This site on a GAF domain-containing protein poses a mixed chemical problem. Aromatic and aliphatic side chains lie among glutamates, glutamines and exposed backbone, so a binder has to cover nonpolar surface without leaving polar groups buried and unpaired.

Target sequence: MTEYKQTPENSSLSLSTPPLVTNTSEADAILTNAIKHVCEETEWEYGEVWIPEADNTILQLSPAWYITTRVDSDRHLAWKQFRCCSEEFVLYPGEGLPGRVFSAQQPEWIADVSIQSEFYFLRNQIAKAFGVKSALGVPVVEGHLQIVLVFFMSKIWDENKQVIASTEAFAEQLKPLLPSLN

Starting minibinder, 72 residues: MRRVIDREERIVVIEQTVDENGTEIDSIIYTDKEDGITATLRVEIAPEDNTLQSLSVESNGDWIPPTLKKLL

Structure prediction before any mutation:
């Protein structure tokens, strides 16, 4: 159940949404809209969220995800296929890009995930299959609560500190949502 | 790589292999715990250019998980 304690100061998250989050599906919708905003304001084409199970023993994909409108229908289909194949993956802390970001609590950029070993990026084979290249993972941390956002695009893209900083700034605005996601 | 994920209603196995021709294969195998019906999502990557060679879903019954139907 969502607490009323944080309502007015979430104005950046609430510009198009209500100030109170009352259930998990409402939190997922707000999270999806935030991911959408990042993808539409940057070069990132697809965004997803990794959420820990209760004892922080595994990470699972959230139902919140988004594909940018800037890609053609074939690219959009490839992102949908990547998402569908991704949905059964789980990650341990320290495993793959999202697991390393979770454990280090620091952003991590990979210019091309499709050429990495499975030990470095567990989904390397489906990344090859669906043309997934660069990735950025960013953590959102508040107290003992944490999620990891991961953004991808279909071209090799070398690390860009301004893009990291801007993506982190958007992600920081999600901190008040964390109690509703865990 | 082979990973077994024990969910409430099903067992999910993810296998990532390479065959003798260099084809990379990612298989996601769903087994329903109650009736044992198995569905497999199989992704094959062509060794010559690292692109999608095949995407298929097979089931040994009349059931395919709803998320997999979106791929068909």
């Amino acid at each position: 159940m969502t607490e009323y304690k944080q309502t007015p100061e979430n104005s950046s998250l609430s510009l198009s949404t209500p100030p109170l989050v009352t259930n998990t599906s409402e939190a997922d919708a707000i999270l999806t809209n935030a991911i959408k905003h990042v993808c539409e304001e940057t070069e990132w084409e697809y965004g997803e969220v990794w959420i820990p199970e209760a004892d922080n023993t595994i990470l699972q994909l959230s139902p919140a995800w988004y594909i940018t409108t800037r890609v053609d229908s074939d690219r959009h289909l490839a992102w949908k296929q990547f998402r569908c194949c991704s949905e059964e993956f789980v990650l341990y802390p320290g495993e793959g890009l999202p697991g390393r970001v979770f454990s280090a609590q620091q952003p991590e950029w990979i210019a091309d995930v499709s050429i990495q070993s499975e030990f470095y990026f567990l989904r390397n084979q489906i990344a090859k299959a669906f043309g997934v290249k660069s990735a950025l993972g960013v953590p959102v941390v508040e107290g003992h609560l944490q999620i990891v956002l991961v953004f991808f695009m279909s071209k090799i893209w070398d690390e860009n500190k301004q893009v990291i900083a801007s993506t982190e700034a958007f992600a920081e605005q999600l901190k008040p949502l964390l109690p509703s996601l865990n | 790589m082979r990973r077994v994920i024990d969910r409430e209603e099903r067992i999910v196995v993810i296998e990532q292999t390479v065959d003798e021709n260099g084809t990379e294969i990612d298989s996601i195998i769903y087994t329903d715990k109650e009736d044992g019906i198995t569905a497999t999502l199989r992704v094959e990557i062509a060794p010559e250019d690292n692109t999608l060679q095949s995407l298929s879903v097979e089931s040994n019954g009349d059931w395919i998980p709803p998320t997999l139907k979106k791929l068909l």

Nothing here is measured in a lab: the structures and the effect of every mutation are computational predictions. Each mutant is made from, and compared with, the best binder so far, which I call the working design.

## Mutant 1: p.Leu52Gly

Predicted affinity decreases sharply with p.Leu52Gly. The leucine, on binder strand 5, rests against target Ala129 and Phe130, and without it no reliable complex emerges. Glycine probably leaves that nonpolar patch uncovered and may also loosen the strand.

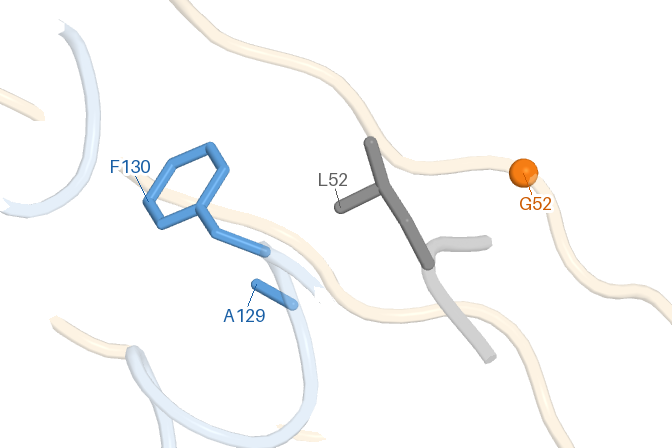
The p.Leu52Gly site, with the old residue in gray, the new one in orange, and target Ala129 and Phe130 in blue. Dashes in these pictures mark polar contacts in a single prediction; the description keeps to bonds found in a majority of the models.

## Mutant 2: p.Ile28Gln

On strand 3, p.Ile28Gln is predicted to be severely damaging to the starting design. Isoleucine contacts target Cys85 and Glu88, whereas the mutant cannot be placed with confidence. That leaves no glutamine contacts from which to explain the result.

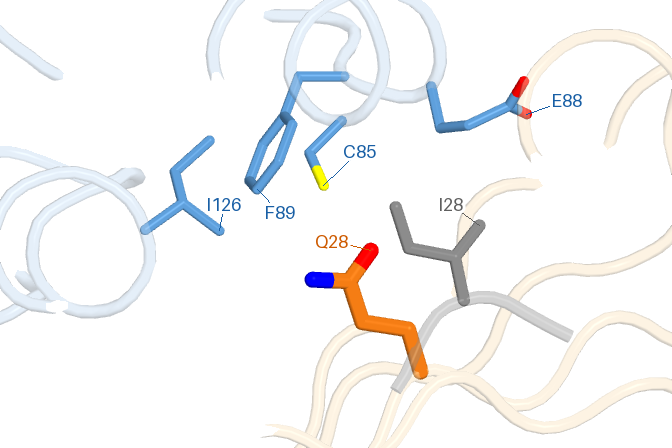
The p.Ile28Gln site with target Cys85, Glu88, Phe89 and Ile126.

## Mutant 3: p.Arg3Trp

The modelled interface deteriorates badly with p.Arg3Trp. From strand 1, arginine hydrogen-bonds to the backbone of target Val90 and forms a salt bridge with target Glu95. Tryptophan is bulky and uncharged, which may explain why the mutant finds no convincing binding mode.

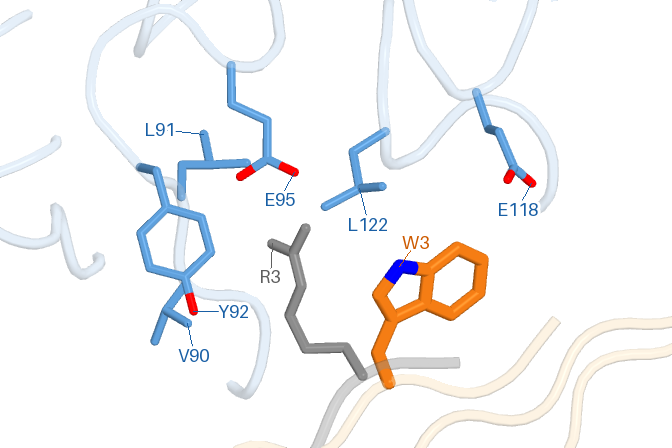
Mutant p.Arg3Trp laid onto the earlier pose, with target Val90, Leu91, Tyr92, Glu95, Glu118 and Leu122.

## Mutant 4: p.Glu9Asp

Predicted affinity increases greatly with p.Glu9Asp, and this mutant becomes the working design. Neither version of this loop residue makes steady contact with the target. Elsewhere, binder Gln16 gains packing against target Phe89 and a hydrogen bond to target Glu118, while binder Lys70 gains a salt bridge to target Glu87. The effect looks indirect, perhaps because aspartate suits the loop's geometry.

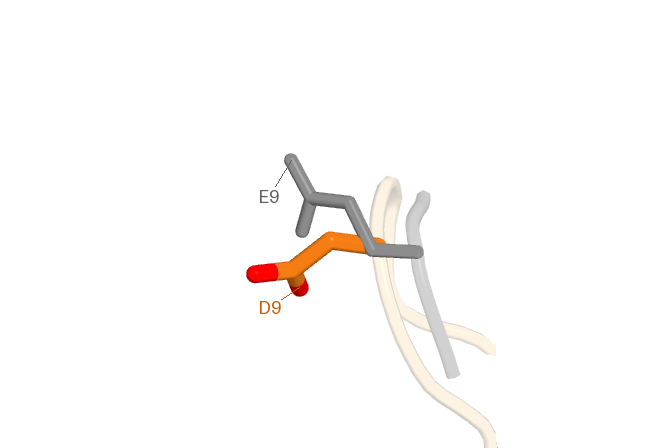
The p.Glu9Asp site, with no target residue near enough to draw.

## Mutant 5: p.Asp26Asn

The strand 3 mutation p.Asp26Asn is predicted to be tolerated, without a gain, so Asp26 stays. Both residues lie against target Ile126, although binder Gln16 loses its contact with target Phe89. The negative charge appears dispensable here.

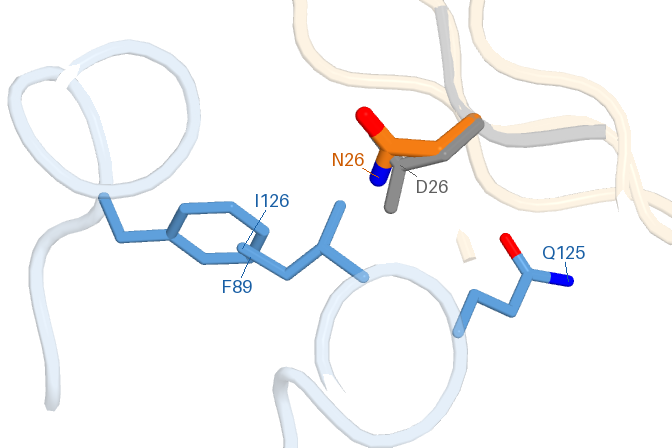
The p.Asp26Asn site with target Phe89, Gln125 and Ile126.

## Mutant 6: p.Asp26Tyr

With p.Asp26Tyr, predicted affinity hardly moves, and the working design stands. Tyrosine keeps the contact with target Ile126, reaches target Cys85 and Phe89, and hydrogen-bonds to the Cys85 backbone. Binder Met1 also meets Phe89, but binder Gln16 and Ile28 lose their packing against target Phe89 and Glu88, respectively. The gains and losses may cancel.

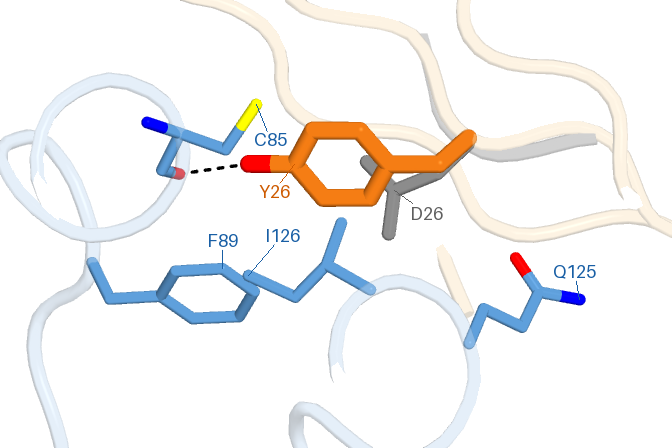
The p.Asp26Tyr site with target Cys85, Phe89, Gln125 and Ile126.

## Mutant 7: p.Glu24Thr

Also on strand 3, p.Glu24Thr is predicted to weaken binding greatly. Glutamate lies along target Gln125 and Lys128 and pairs with the lysine's charge, while the shorter, neutral threonine keeps only Gln125. The binder shifts: its Thr67 meets target Glu87, but its Ile14 leaves target Glu88 and its Gln16 leaves target Phe89 and Glu118. The salt bridge plausibly helps position the whole sheet.

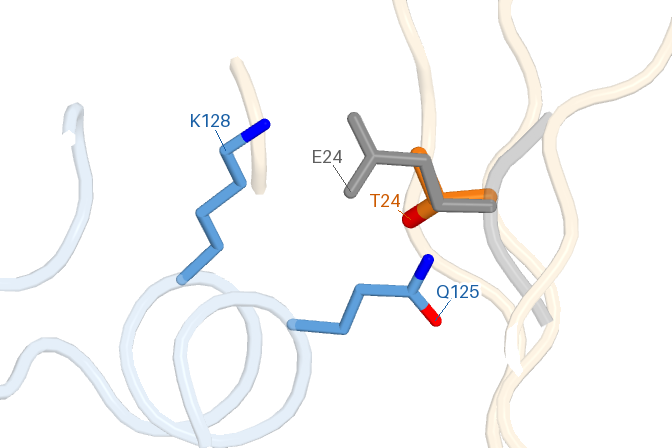
The p.Glu24Thr site with target Gln125 and Lys128.

## Mutant 8: p.Gln16Thr

A large decrease in predicted affinity follows p.Gln16Thr. On strand 2, glutamine touches target Phe89 and Gln125 and hydrogen-bonds to target Glu118 and the Leu122 backbone. Threonine generally suits strands, but it is probably too short to span these partners, and no dependable complex is modelled.

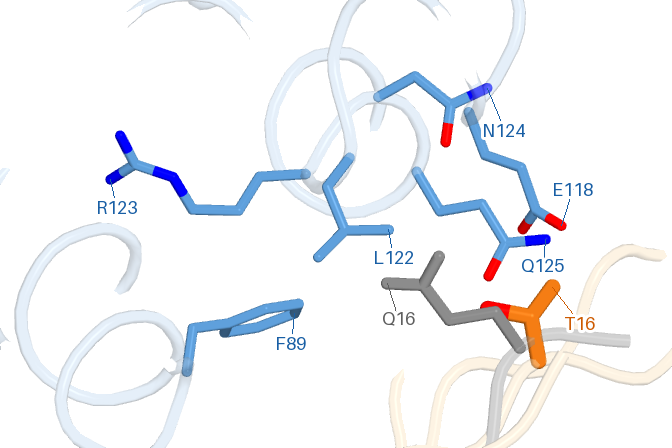
Mutant p.Gln16Thr laid onto the earlier pose, with target Phe89, Glu118 and Leu122 through Gln125.

## Mutant 9: p.Ile28Asn

The mutation p.Ile28Asn is predicted to be tolerated, though with no advantage to carry forward. Asparagine trades packing against target Cys85 and Glu88 for a hydrogen bond to the Cys85 backbone, while binder Gln16 loses its bond to target Glu118. An amide can apparently stand in for nonpolar contact here.

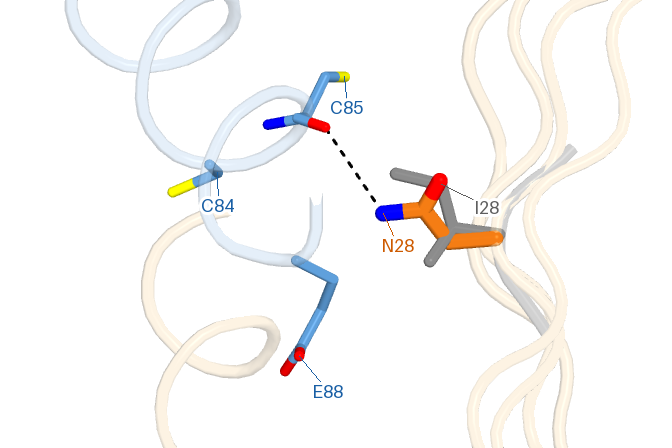
The p.Ile28Asn site, old binder laid onto the new pose, with target Cys84, Cys85 and Glu88.

## Mutant 10: p.Asp26Leu

Predicted affinity stays about level with p.Asp26Leu, which is not kept. The binder shifts, and its residue 26 exchanges packing against target Ile126 for a hydrogen bond from its own backbone to target Gln125. Binder Gln16 and Val43 lose contact with target Phe89 and Phe130, respectively. Position 26 seems to accept very different side chains.

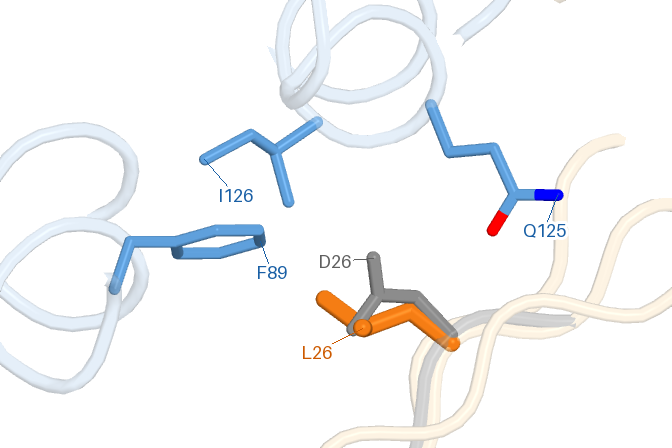
The p.Asp26Leu site, old binder laid onto the new pose, with target Phe89, Gln125 and Ile126.

## Mutant 11: p.Leu55Ile

On strand 5, p.Leu55Ile is predicted to be roughly neutral, so Leu55 remains. Leucine touches target Gln81, whereas isoleucine, branched closer to the backbone, touches target Phe130. One contact seems about as useful as the other.

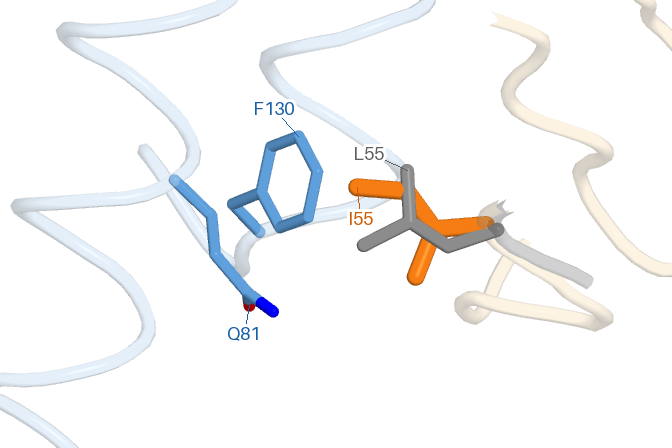
The p.Leu55Ile site, old binder laid onto the new pose, with target Gln81 and Phe130.

## Mutant 12: p.Arg7Lys

The modelled interface deteriorates with p.Arg7Lys. Lysine preserves this loop position's salt bridge to target Glu88 but drops the hydrogen bond to target Gln60, and binder Val43 loses contact with target Phe130. Charge alone appears insufficient, probably because arginine's broad guanidinium group can serve both partners at once.

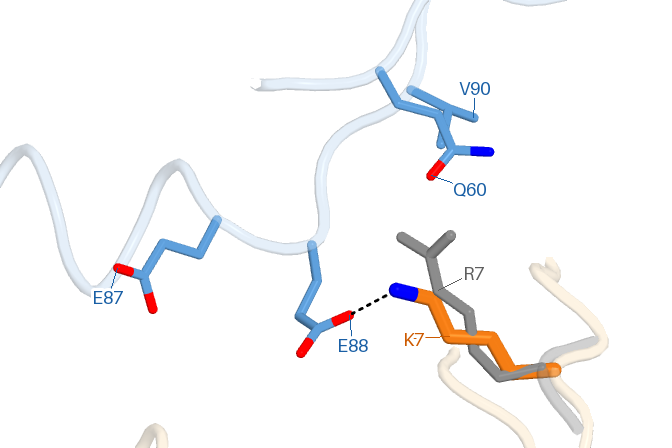
The p.Arg7Lys site with target Gln60, Glu87, Glu88 and Val90.

## Mutant 13: p.Leu52Glu

Introducing p.Leu52Glu is predicted to be highly damaging. Leucine's packing against target Ala129 and Phe130 disappears, and glutamate makes no lasting contact in return. Binder Gln53 picks up Ala129 without rescuing the mutant. Together with the glycine result, this suggests the patch needs a hydrophobic partner.

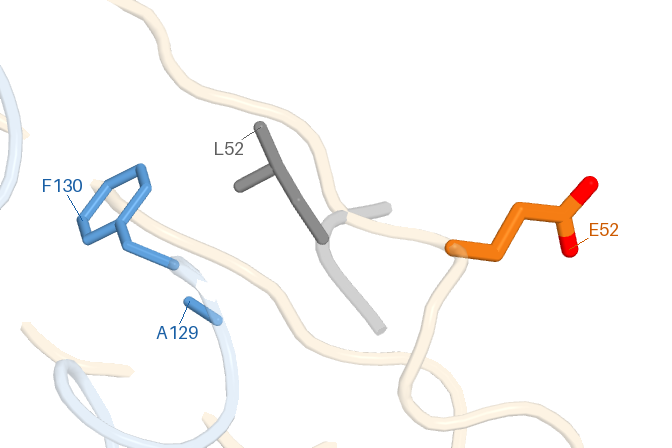
The p.Leu52Glu site with target Ala129 and Phe130.

## Mutant 14: p.Ile45Val

Little changes in predicted affinity with p.Ile45Val, and Ile45 stays. From strand 4, isoleucine touches target Gln125, Lys128 and Ala129. Valine, one carbon smaller, gives up Gln125 but still offers nonpolar surface to the other two, which appears to be enough.

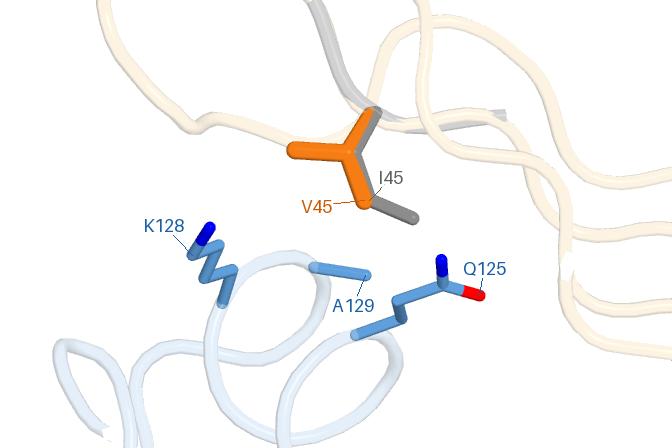
The p.Ile45Val site, old binder laid onto the new pose, with target Gln125, Lys128 and Ala129.

## Mutant 15: p.Arg3Tyr

Binding is predicted to weaken drastically with p.Arg3Tyr. In the working design, arginine leans on target Tyr92 as well as engaging the target's Val90 backbone and Glu95. Tyrosine, like tryptophan, yields no trustworthy complex, suggesting that an aromatic ring cannot replace arginine's charge and flexible reach.

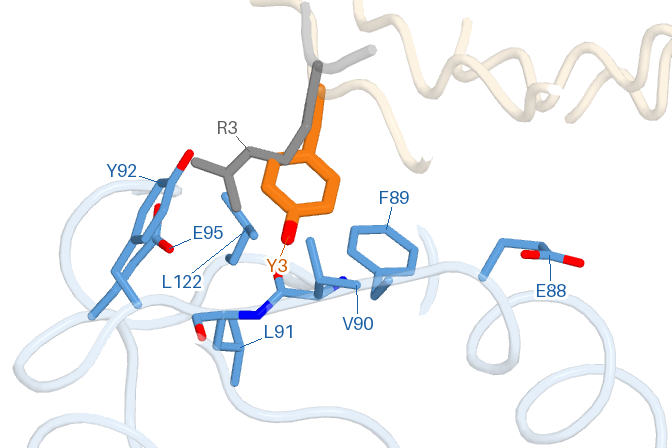
Mutant p.Arg3Tyr laid onto the earlier pose, with target Glu88 through Tyr92, Glu95 and Leu122.

## Mutant 16: p.Ile28Gln

Made on the Asp9 background, p.Ile28Gln is predicted to strengthen binding and joins the working design. Glutamine replaces packing against target Cys85 and Glu88 with a hydrogen bond to the Cys85 backbone, and the backbone of binder Asp26 gains one to target Gln125. Being longer than asparagine may let glutamine reach Cys85 without costing binder Gln16 its bond to target Glu118.

The same mutation is predicted to be severely damaging in mutant 2, which differs only in having Glu9. Its effect therefore depends on that loop residue, although the contacts do not show how.

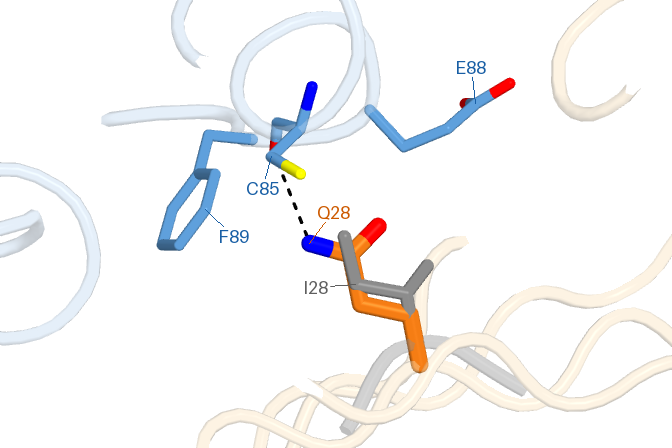
The p.Ile28Gln site, old binder laid onto the new pose, with target Cys85, Glu88 and Phe89.

## Mutant 17: p.Ile45Glu

Predicted affinity decreases steeply with p.Ile45Glu. Isoleucine sits against target Gln125, Lys128 and Ala129, while the mutant has no well-defined placement. Despite the nearby lysine, this spot probably calls for nonpolar packing, which valine supplies and a carboxylate cannot.

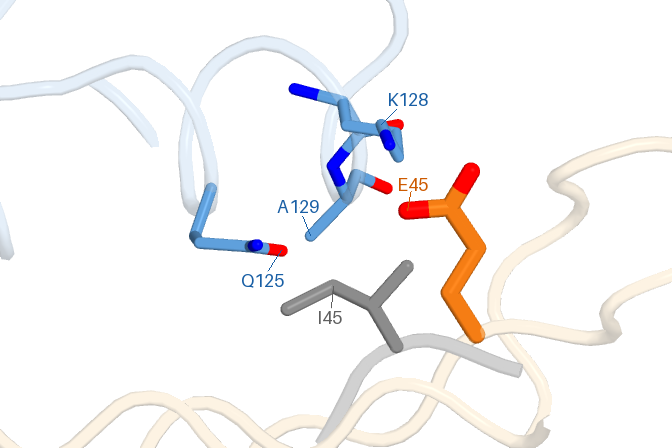
The p.Ile45Glu site with target Gln125, Lys128 and Ala129.

## What this target wants

The best design carries p.Glu9Asp and p.Ile28Gln. Its interface is confidently modelled and is predicted to be far better than the starting one.

Final sequence: MRRVIDREDRIVVIEQTVDENGTEIDSQIYTDKEDGITATLRVEIAPEDNTLQSLSVESNGDWIPPTLKKLL

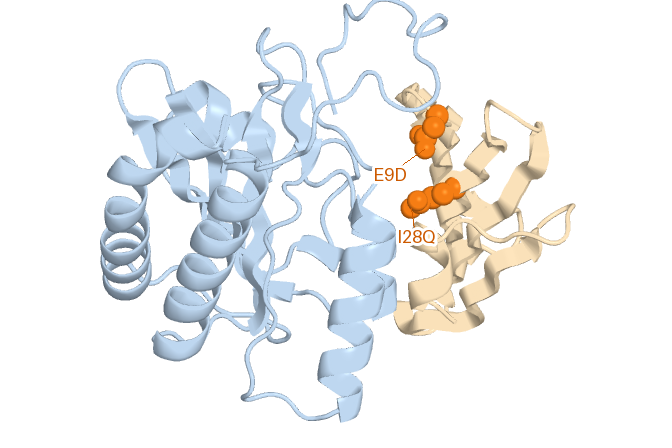
The whole final complex, target in pale blue and binder in pale orange, with binder Asp9 and Gln28 side chains as orange spheres.

The predictions favor long polar side chains facing the target's charges and exposed backbone. On the binder, that means Arg3 for target Val90 and Glu95, Arg7 for target Gln60 and Glu88, Gln16 for target Glu118 and Leu122, and Glu24 for target Lys128. They also favor hydrophobic cover around target Ala129 and Phe130, supplied by binder Leu52 and either isoleucine or valine at position 45.

Aspartate is preferred at binder position 9, and with it in place, glutamine is preferred at 28. Position 26 accepts every replacement tried, and 55 takes leucine or isoleucine. The predictions argue against aromatic residues at binder position 3, lysine at 7, threonine at 16 or 24, glutamate at 45 or 52, glycine at 52, and Gln28 combined with Glu9.